# Designing a minibinder against an Actinomycetes nitroreductase

The target was a nitroreductase from Actinomycetes.

Target sequence: MTDLRPLSPAEAVRGLRRAGDAARGFLGTDPVTQNDALLVRELTRREAKVYAAGGALVGCVPNRAQPRQVYVSSTSAGPEPVRALLGHLTTYQRRTSFVALVGADGAAAFLGAGFARGGVLPGHHYAGHAFHDVLVLVKEEPCRS

Starting binder sequence: GPEYESEEERKAVEEGIKQLIKHFEKMLNDLIERGKLSEEKKQEAMKQYKKLANKEDFPEANELLTKVMREA

This is the structural model for those sequences.
């Protein structure tokens, strides 16, 4: 069982720095090119909620067009932090729809947490002198009883 | 324009935007050195990128960056 600890935007930024390349694209941010002030501002403006999950970060940003849907991110290669995040979001925030936009390296964590492949944005992300596909992974929660 | 809670925040955000613009320009200069971009196209891309970055429209700024790199 993975406990989640809510982080302030400043704490989240420090976590993203420690995660290095695994943090690129986390909730639409890029810690490699953005300074701390921009990162804090972006997380705040987008109403991101970020949590420490053991040695990893997980978080979400609401989809304003579909309030029960959130975009989610994780810096972990494993599925446990993602599962913990979804448990929290369904229980305490009543979210029912989850979307992850990930590169190939990040997909296993979400697939292992029950996400399914919803689509691909071919070559959508340029980083490290190369173009990378962005995978659209989706998960819906069943109706609550 | 964007709203700030303090003068310190404003200066730090503006410095971050300046650093992003410098990073983009370095990428374009590398393309010019490799013969993959003209100076005229660099100047047009810089104008567009500065506008987007100063509006803090970073998704659109990143899209422009990707498009320029792909077209080169």
């Amino acid at each position: 069982m993975t406990d989640l600890r809510p982080l302030s935007p400043a704490e989240a930024v420090r976590g993203l720095r420690r995660a290095g390349d695994a943090a690129r694209g986390f909730l639409g941010t890029d810690p490699v090119t953005q300074n701390d002030a921009l990162l804090v501002r972006e997380l705040t403006r987008r109403e991101a909620k970020v949590y420490a999950a053991g040695g990893a970060l997980v978080g979400c940003v609401p989809n304003r067009a579909q309030p029960r849907q959130v975009y989610v991110s994780s810096t972990s290669a494993g599925p446990e932090p993602v599962r913990a995040l979804l448990g929290h979001l369904t229980t305490y925030q009543r979210r029912t729809s989850f979307v992850a936009l990930v590169g190939a390296d990040g997909a296993a964590a979400f697939l292992g947490a029950g996400f399914a492949r919803g689509g691909v944005l071919p070559g959508h992300h340029y980083a490290g002198h190369a173009f990378h596909d962005v995978l659209v992974l989706v998960k819906e929660e069943p109706c609550r009883s | 324009g964007p709203e700030y809670e303090s003068e310190e925040e404003r200066k730090a955000v503006e410095e971050g935007i300046k650093q992003l613009i410098k990073h983009f320009e370095k990428m374009l200069n590398d393309l010019i050195e490799r013969g993959k971009l003209s100076e005229e196209k660099k100047q047009e891309a810089m104008k567009q990128y500065k506008k987007l970055a100063n509006k803090e429209d970073f998704p659109e700024a990143n899209e422009l960056l990707t498009k320029v790199m792909r077209e080169a």

All structures and binding effects here were predicted by computation, and none was measured in an experiment.

## The binder loops facing target R41

Trial 1 applied E3R/E56L/R70E to the starting design. Binder E3, in the N-terminal loop, made a backbone hydrogen bond with target R41. Binder E56, in the loop before helix 3, packed against R41 and formed a salt bridge with it, while lying near the like-charged target E42. On helix 3, binder R70 touched target F131 and hydrogen-bonded to the backbone of G123.

The variant scored far below the start. It could not be placed reliably on the target, so its contacts were unknown. Removing two acids near an arginine and adding a positive charge there was a plausible cause, although R70E may also have contributed.

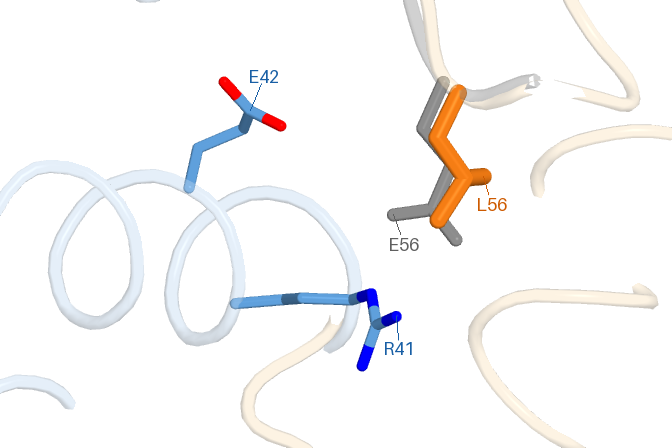
E56L is shown beside target R41 and E42, with the variant laid onto the earlier pose, the old side chain in gray, the new one in orange and target residues in blue. The close-ups each come from a single predicted structure, whose polar contacts are dashed; the text goes by what most predictions agree on, which may be fewer bonds.

Trial 2 made E3M/E9Q/E56Y, again from the start. All three glutamates contacted target R41, with E9 supplying a salt bridge from helix 1. The modelled interaction got much weaker, and again no dependable pose emerged. No positive charge had been added this time, which suggested that stripping R41 of its acidic partners was costly in itself.

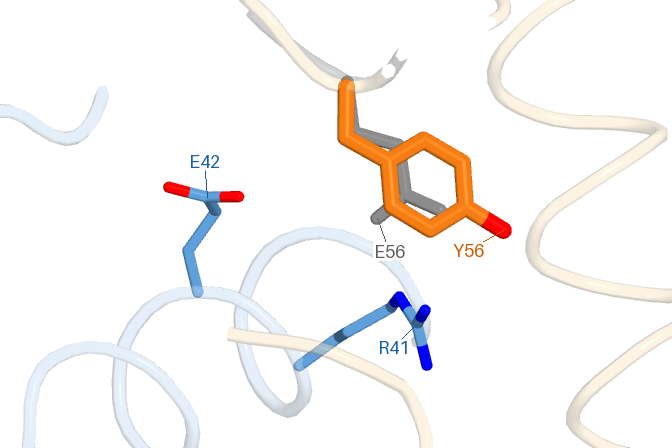
E56Y is shown with target R41 and E42, with the variant laid onto the earlier pose.

## The helical face of the binder

Trial 3 combined E3Y/L20I. Binder E3 had its backbone bond with target R41, and L20 on helix 1 rested against target T33 and L38. The variant scored about level with the start and was not kept. Y3 preserved the backbone bond, which need not depend on an acidic side chain. I20 stayed on T33 and exchanged L38 for target Q34, apparently an even trade.

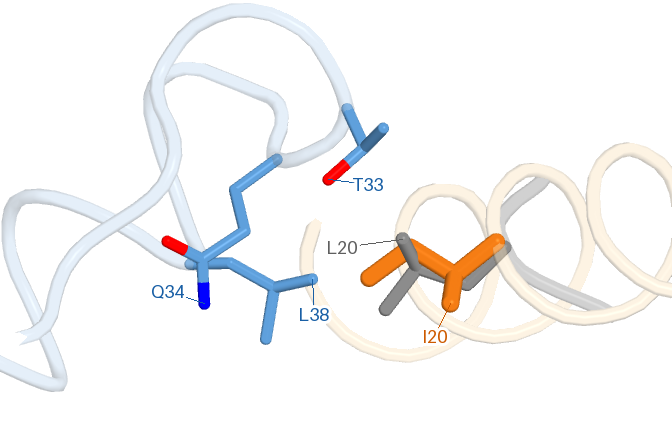
L20I is shown with target T33, Q34 and L38.

Trial 4 introduced M27D/F58I. Binder M27 on helix 1 lay against target Y126, and F58 on helix 3 against target L38 and E42. The pair was predicted to boost binding and became the current lead.

D27 had no persistent target contact, and I58 only grazed target Q34 and E42. Elsewhere, binder H23 gained packing against target T33, while binder T66 drew back from F131. The smaller side chains may have let the helices settle differently, but the contacts did not clearly explain the gain, and neither replacement was tested alone.

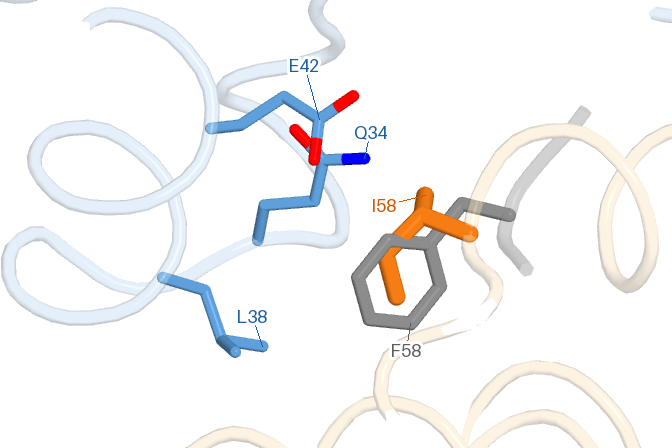
F58I is shown with target Q34, L38 and E42.

## The two ends of the interface

Trial 5 made Y4T/T66M. Binder Y4, in the N-terminal loop, packed against target R41, whereas T66 on helix 3 only brushed target H124, Y126 and F131. Predicted binding was essentially unchanged, and the current lead stayed.

M66 packed against all three of those residues and target H125. T4 had no lasting target contact, binder E3 and E9 lost their bonds to R41, and binder E5 formed a salt bridge with it instead. A gain at one end may have cancelled a loss at the other.

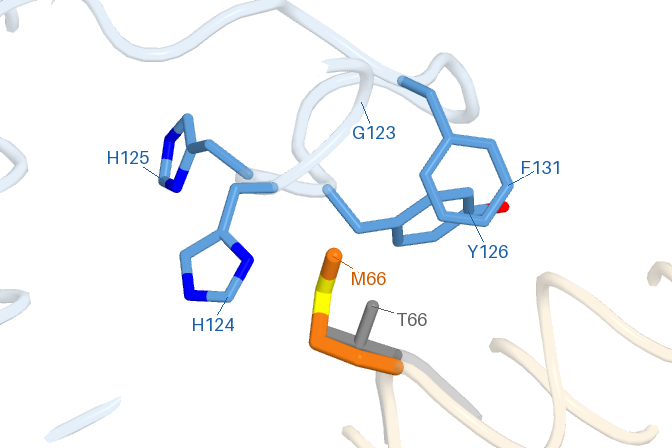
T66M is shown with target G123, H124, H125, Y126 and F131.

Trial 6 tested E9D/E15K/R70N. On helix 1, binder E9 paired with target R41 and E15 lightly touched target N35, while binder R70 still contacted G123 and F131. The variant underperformed badly in silico and was dropped.

The binder shifted position. D9 now touched target P79 and paired with R83, close to the like-charged E80. K15 and N70 had no stable partners, and binder E3 and V13 lost their contacts with R41. The replacements seemed to have loosened both ends of the original interface, though their separate effects were unknown.

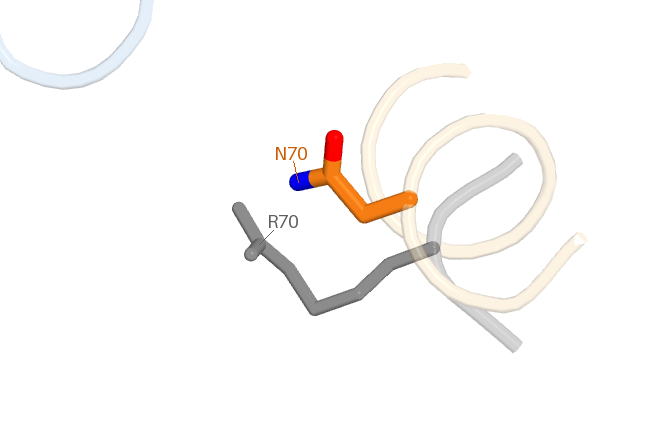
R70N is shown with the old binder laid onto the new pose and no target residue close enough to draw.

Trial 7 made the single replacement M69S on helix 3, where the methionine lay against target Y126 and F131. The modelled interaction got stronger, and M69S joined M27D/F58I in the current lead.

S69 still touched F131. On helix 1, binder D27 now packed against Y126, and D30 hydrogen-bonded to target Y126 and H129, although binder R70 lost its contacts with G123 and F131. The smaller side chain probably made room for helix 1 to engage this aromatic patch. A hydrophobic contact can look useful while obstructing a better arrangement.

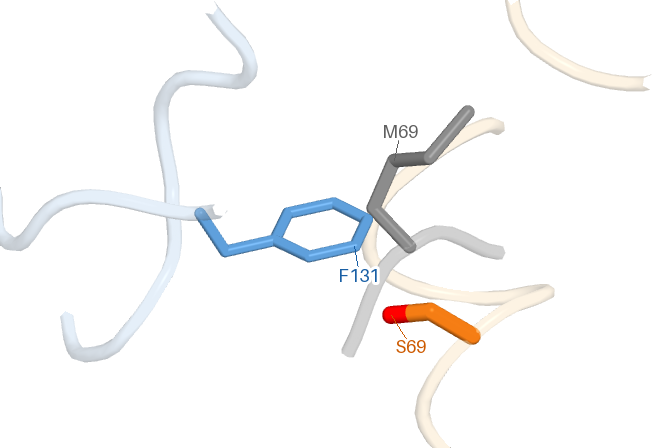
M69S is shown with target F131, with the old binder laid onto the new pose.

## Polar positions in and around the interface

Trial 8 made N29D on helix 1, where the asparagine had no regular contact with the target. The variant performed about like the current lead in silico and was not adopted. D29 found no partner either, so the added charge probably lay too far away to matter.

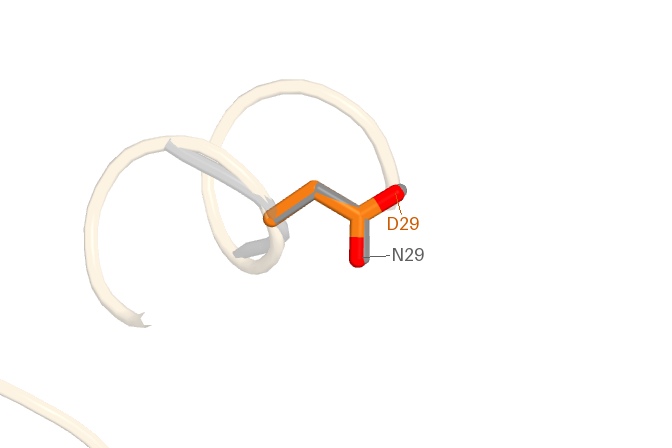
N29D is shown with no target residue close enough to draw.

Trial 9 tested E3W, at the loop position that made a backbone bond with target R41. The replacement was expected to hurt binding and was discarded.

W3 did not hold on to the target. Binder Y4 and E9 also lost R41, and L20 lost target L38. Binder V13 gained target A37, while E56 packed against R41 but came near the negative E42. Since tyrosine had preserved the backbone bond in trial 3, lost charge alone seemed an insufficient explanation. The bulkier tryptophan may have disturbed the loop.

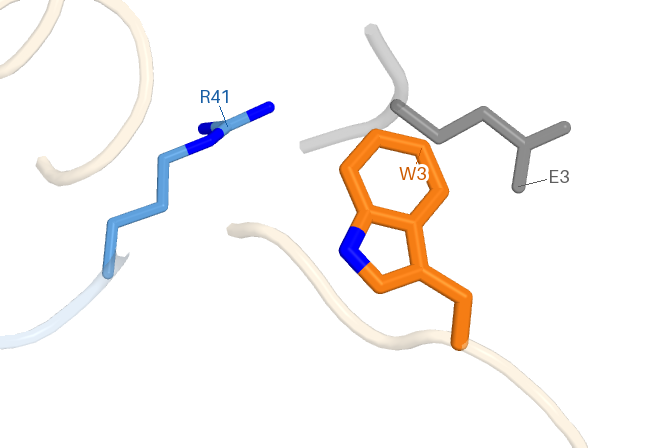
E3W is shown with target R41, with the old binder laid onto the new pose.

Trial 10 reversed a charge on helix 3 with E63R, at a position lacking any consistent target contact. Predicted binding stayed about the same, and the current lead was retained. R63 also remained unengaged, which probably explained the tolerance.

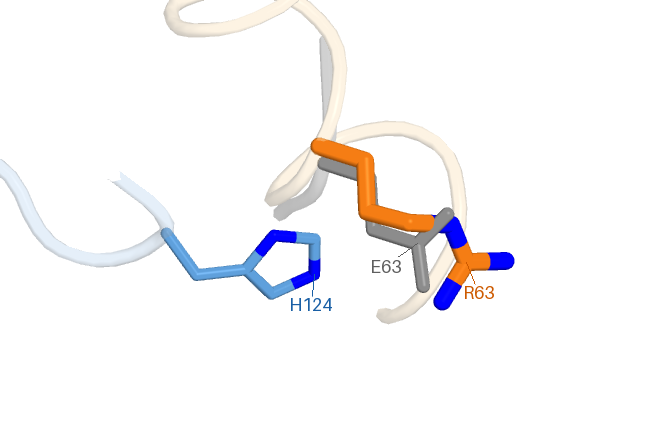
E63R is shown with target H124.

Trial 11 made E56D, shortening by one methylene the loop glutamate that paired with target R41. This was predicted to diminish binding sharply, and E56 was kept.

D56 still formed the salt bridge, but binder E9 lost its own bridge to R41. Binder L20 also left target L38, while V13 gained A37. The shorter acid may have reached R41 only in a geometry that excluded E9. Conserving a charge does not necessarily conserve the network around it.

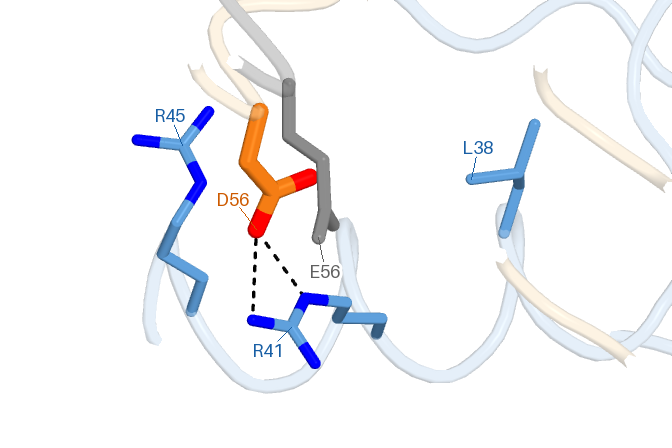
E56D is shown with target L38, R41 and R45.

Trial 12 combined E33K/N54E, on binder helices 1 and 2 respectively. Neither original residue engaged the target steadily. The variant scored on a par with the current lead and was not carried forward. K33 and E54 likewise had no target partners, consistent with positions outside the interface.

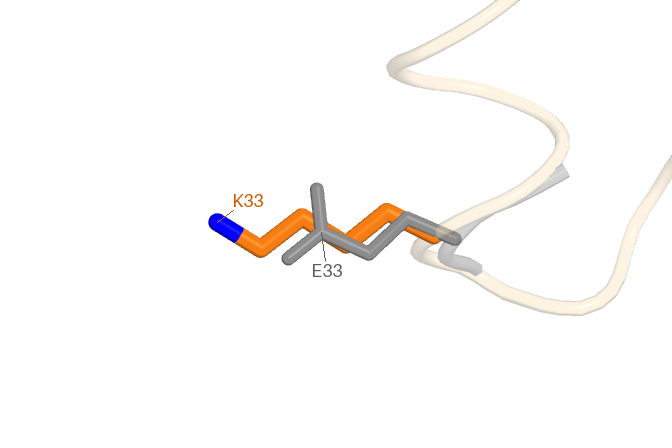
E33K is shown with no target residue close enough to draw.

## Packing around target Y126 and R41

Trial 13 made D30L/L31M on helix 1. Binder D30 hydrogen-bonded to target Y126 and H129 and packed against the latter, while L31 lay against Y126 and F131. The modelled interaction got weaker, so the current lead stood.

L30 still touched H129, but its side chain could not form hydrogen bonds, and M31 made no sustained contact. Binder R34 also lost H129, and T66 lost a hydrogen bond to the target G123 backbone. The patch appeared to favor well-placed polar groups and a close fit over added hydrophobicity, although the two replacements were not separated.

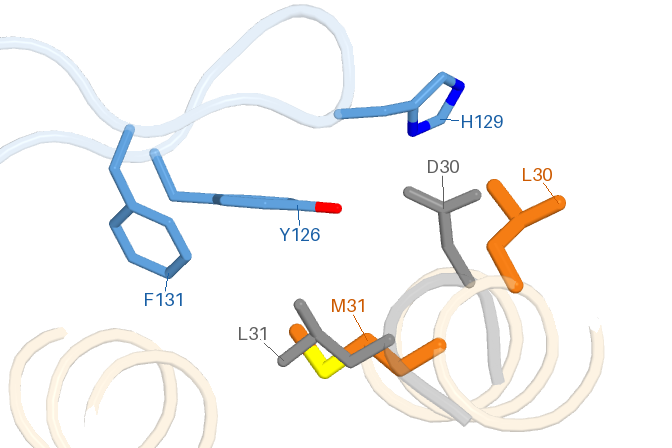
D30L/L31M is shown with target Y126, H129 and F131.

Trial 14 tested Y4L, replacing the loop tyrosine that rested against target R41. The variant scored below the current lead and was set aside.

L4 did not maintain that contact, and binder E5 took over the R41 salt bridge from E9, as in trial 5. Binder V13 and E56 gained packing against A37 and R41 respectively, while L20 lost L38. A flat ring probably supported the arginine better than leucine or threonine could. In trial 5, T66M may have masked a similar cost.

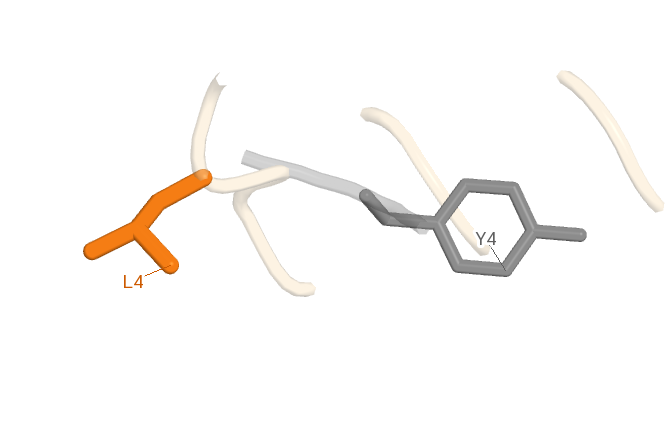
Y4L is shown with the old binder laid onto the new pose and no target residue close enough to draw.

Trial 15 introduced L31E/I58V/E63W. Binder L31 packed against target Y126 and F131, I58 by now lay against target E42, and E63 had no firm contact. The combination was expected to hurt binding severely and was not kept.

E31 touched and hydrogen-bonded to Y126 but lost F131, and binder D30 lost its own bond to Y126. V58 moved to target Q34, and W63 met H124. Binder V13 and T66 gained A37 and F131 respectively, while L20 lost L38. Burying a charge against aromatic rings, in competition with D30, was one plausible cause, but the other replacements could have shared responsibility.

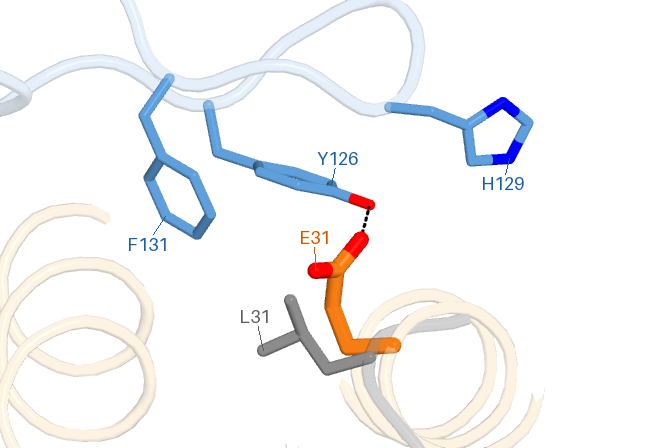
L31E is shown with target Y126, H129 and F131.

## Helices 2 and 3 behind the interface

Trial 16 made L52I/N54E/L64F, the first two on helix 2 and the third on helix 3. None of the original residues was in steady contact with the target. The variant outperformed the current lead in silico and replaced it.

The new side chains also stayed clear of the target. However, binder E56 gained packing against target L38 as L20 lost it, and binder N62 gained a hydrogen bond to the target G28 backbone. The effect was presumably indirect, perhaps through repacking of the helices, and no single replacement could be credited.

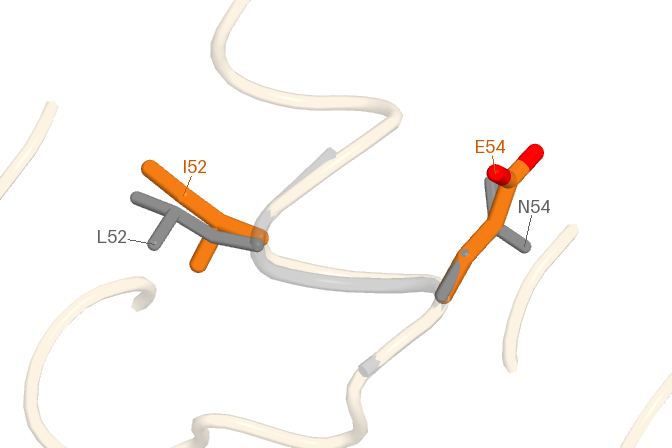
L52I/N54E is shown with no target residue close enough to draw.

## The whole interface

The best design came from trial 16 and carried M27D/L52I/N54E/F58I/L64F/M69S. It scored far above the start, and its interface was predicted with confidence.

Final binder sequence: GPEYESEEERKAVEEGIKQLIKHFEKDLNDLIERGKLSEEKKQEAMKQYKKIAEKEDIPEANEFLTKVSREA

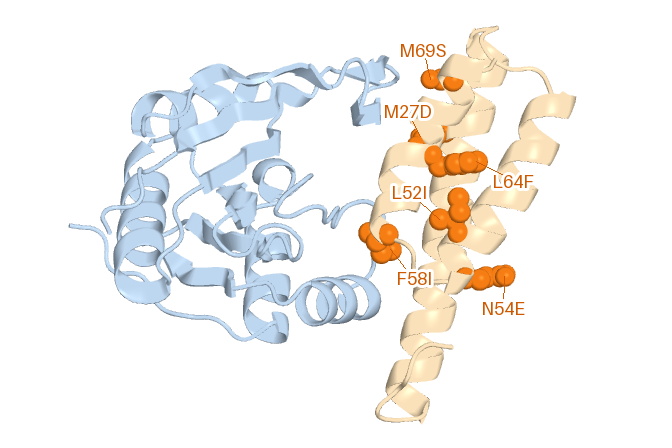
The final complex is shown with the target in pale blue, the binder in pale orange and the side chains that differ from the start as orange spheres.

Around target R41, the predictions favored glutamates at binder positions 9 and 56, tyrosine at 4, a backbone hydrogen bond at 3 and compact hydrophobic packing from V13. Across the middle, binder A12 made a backbone bond with target N35, L20 and H23 covered T33, I58 met E42, and the amide-bearing N62 hydrogen-bonded to G28 and Q34.

At the patch formed by target Y126, H129 and F131, the predictions favored a hydrogen-bonding aspartate at binder position 30, leucine at 31 and the small serine at 69. Binder D27, R34 and L65 completed this packing, while T66 and R70 bonded to the target backbone at G123 and P122 respectively.

The predictions argued against stripping the acids around R41, shortening binder E56, placing tryptophan at 3 or leucine at 4, and disrupting the D30 and L31 pair. Charge changes away from the interface were generally tolerated. Overall, they favored side chains with the reach and size to preserve their neighbors' contacts as well as their own.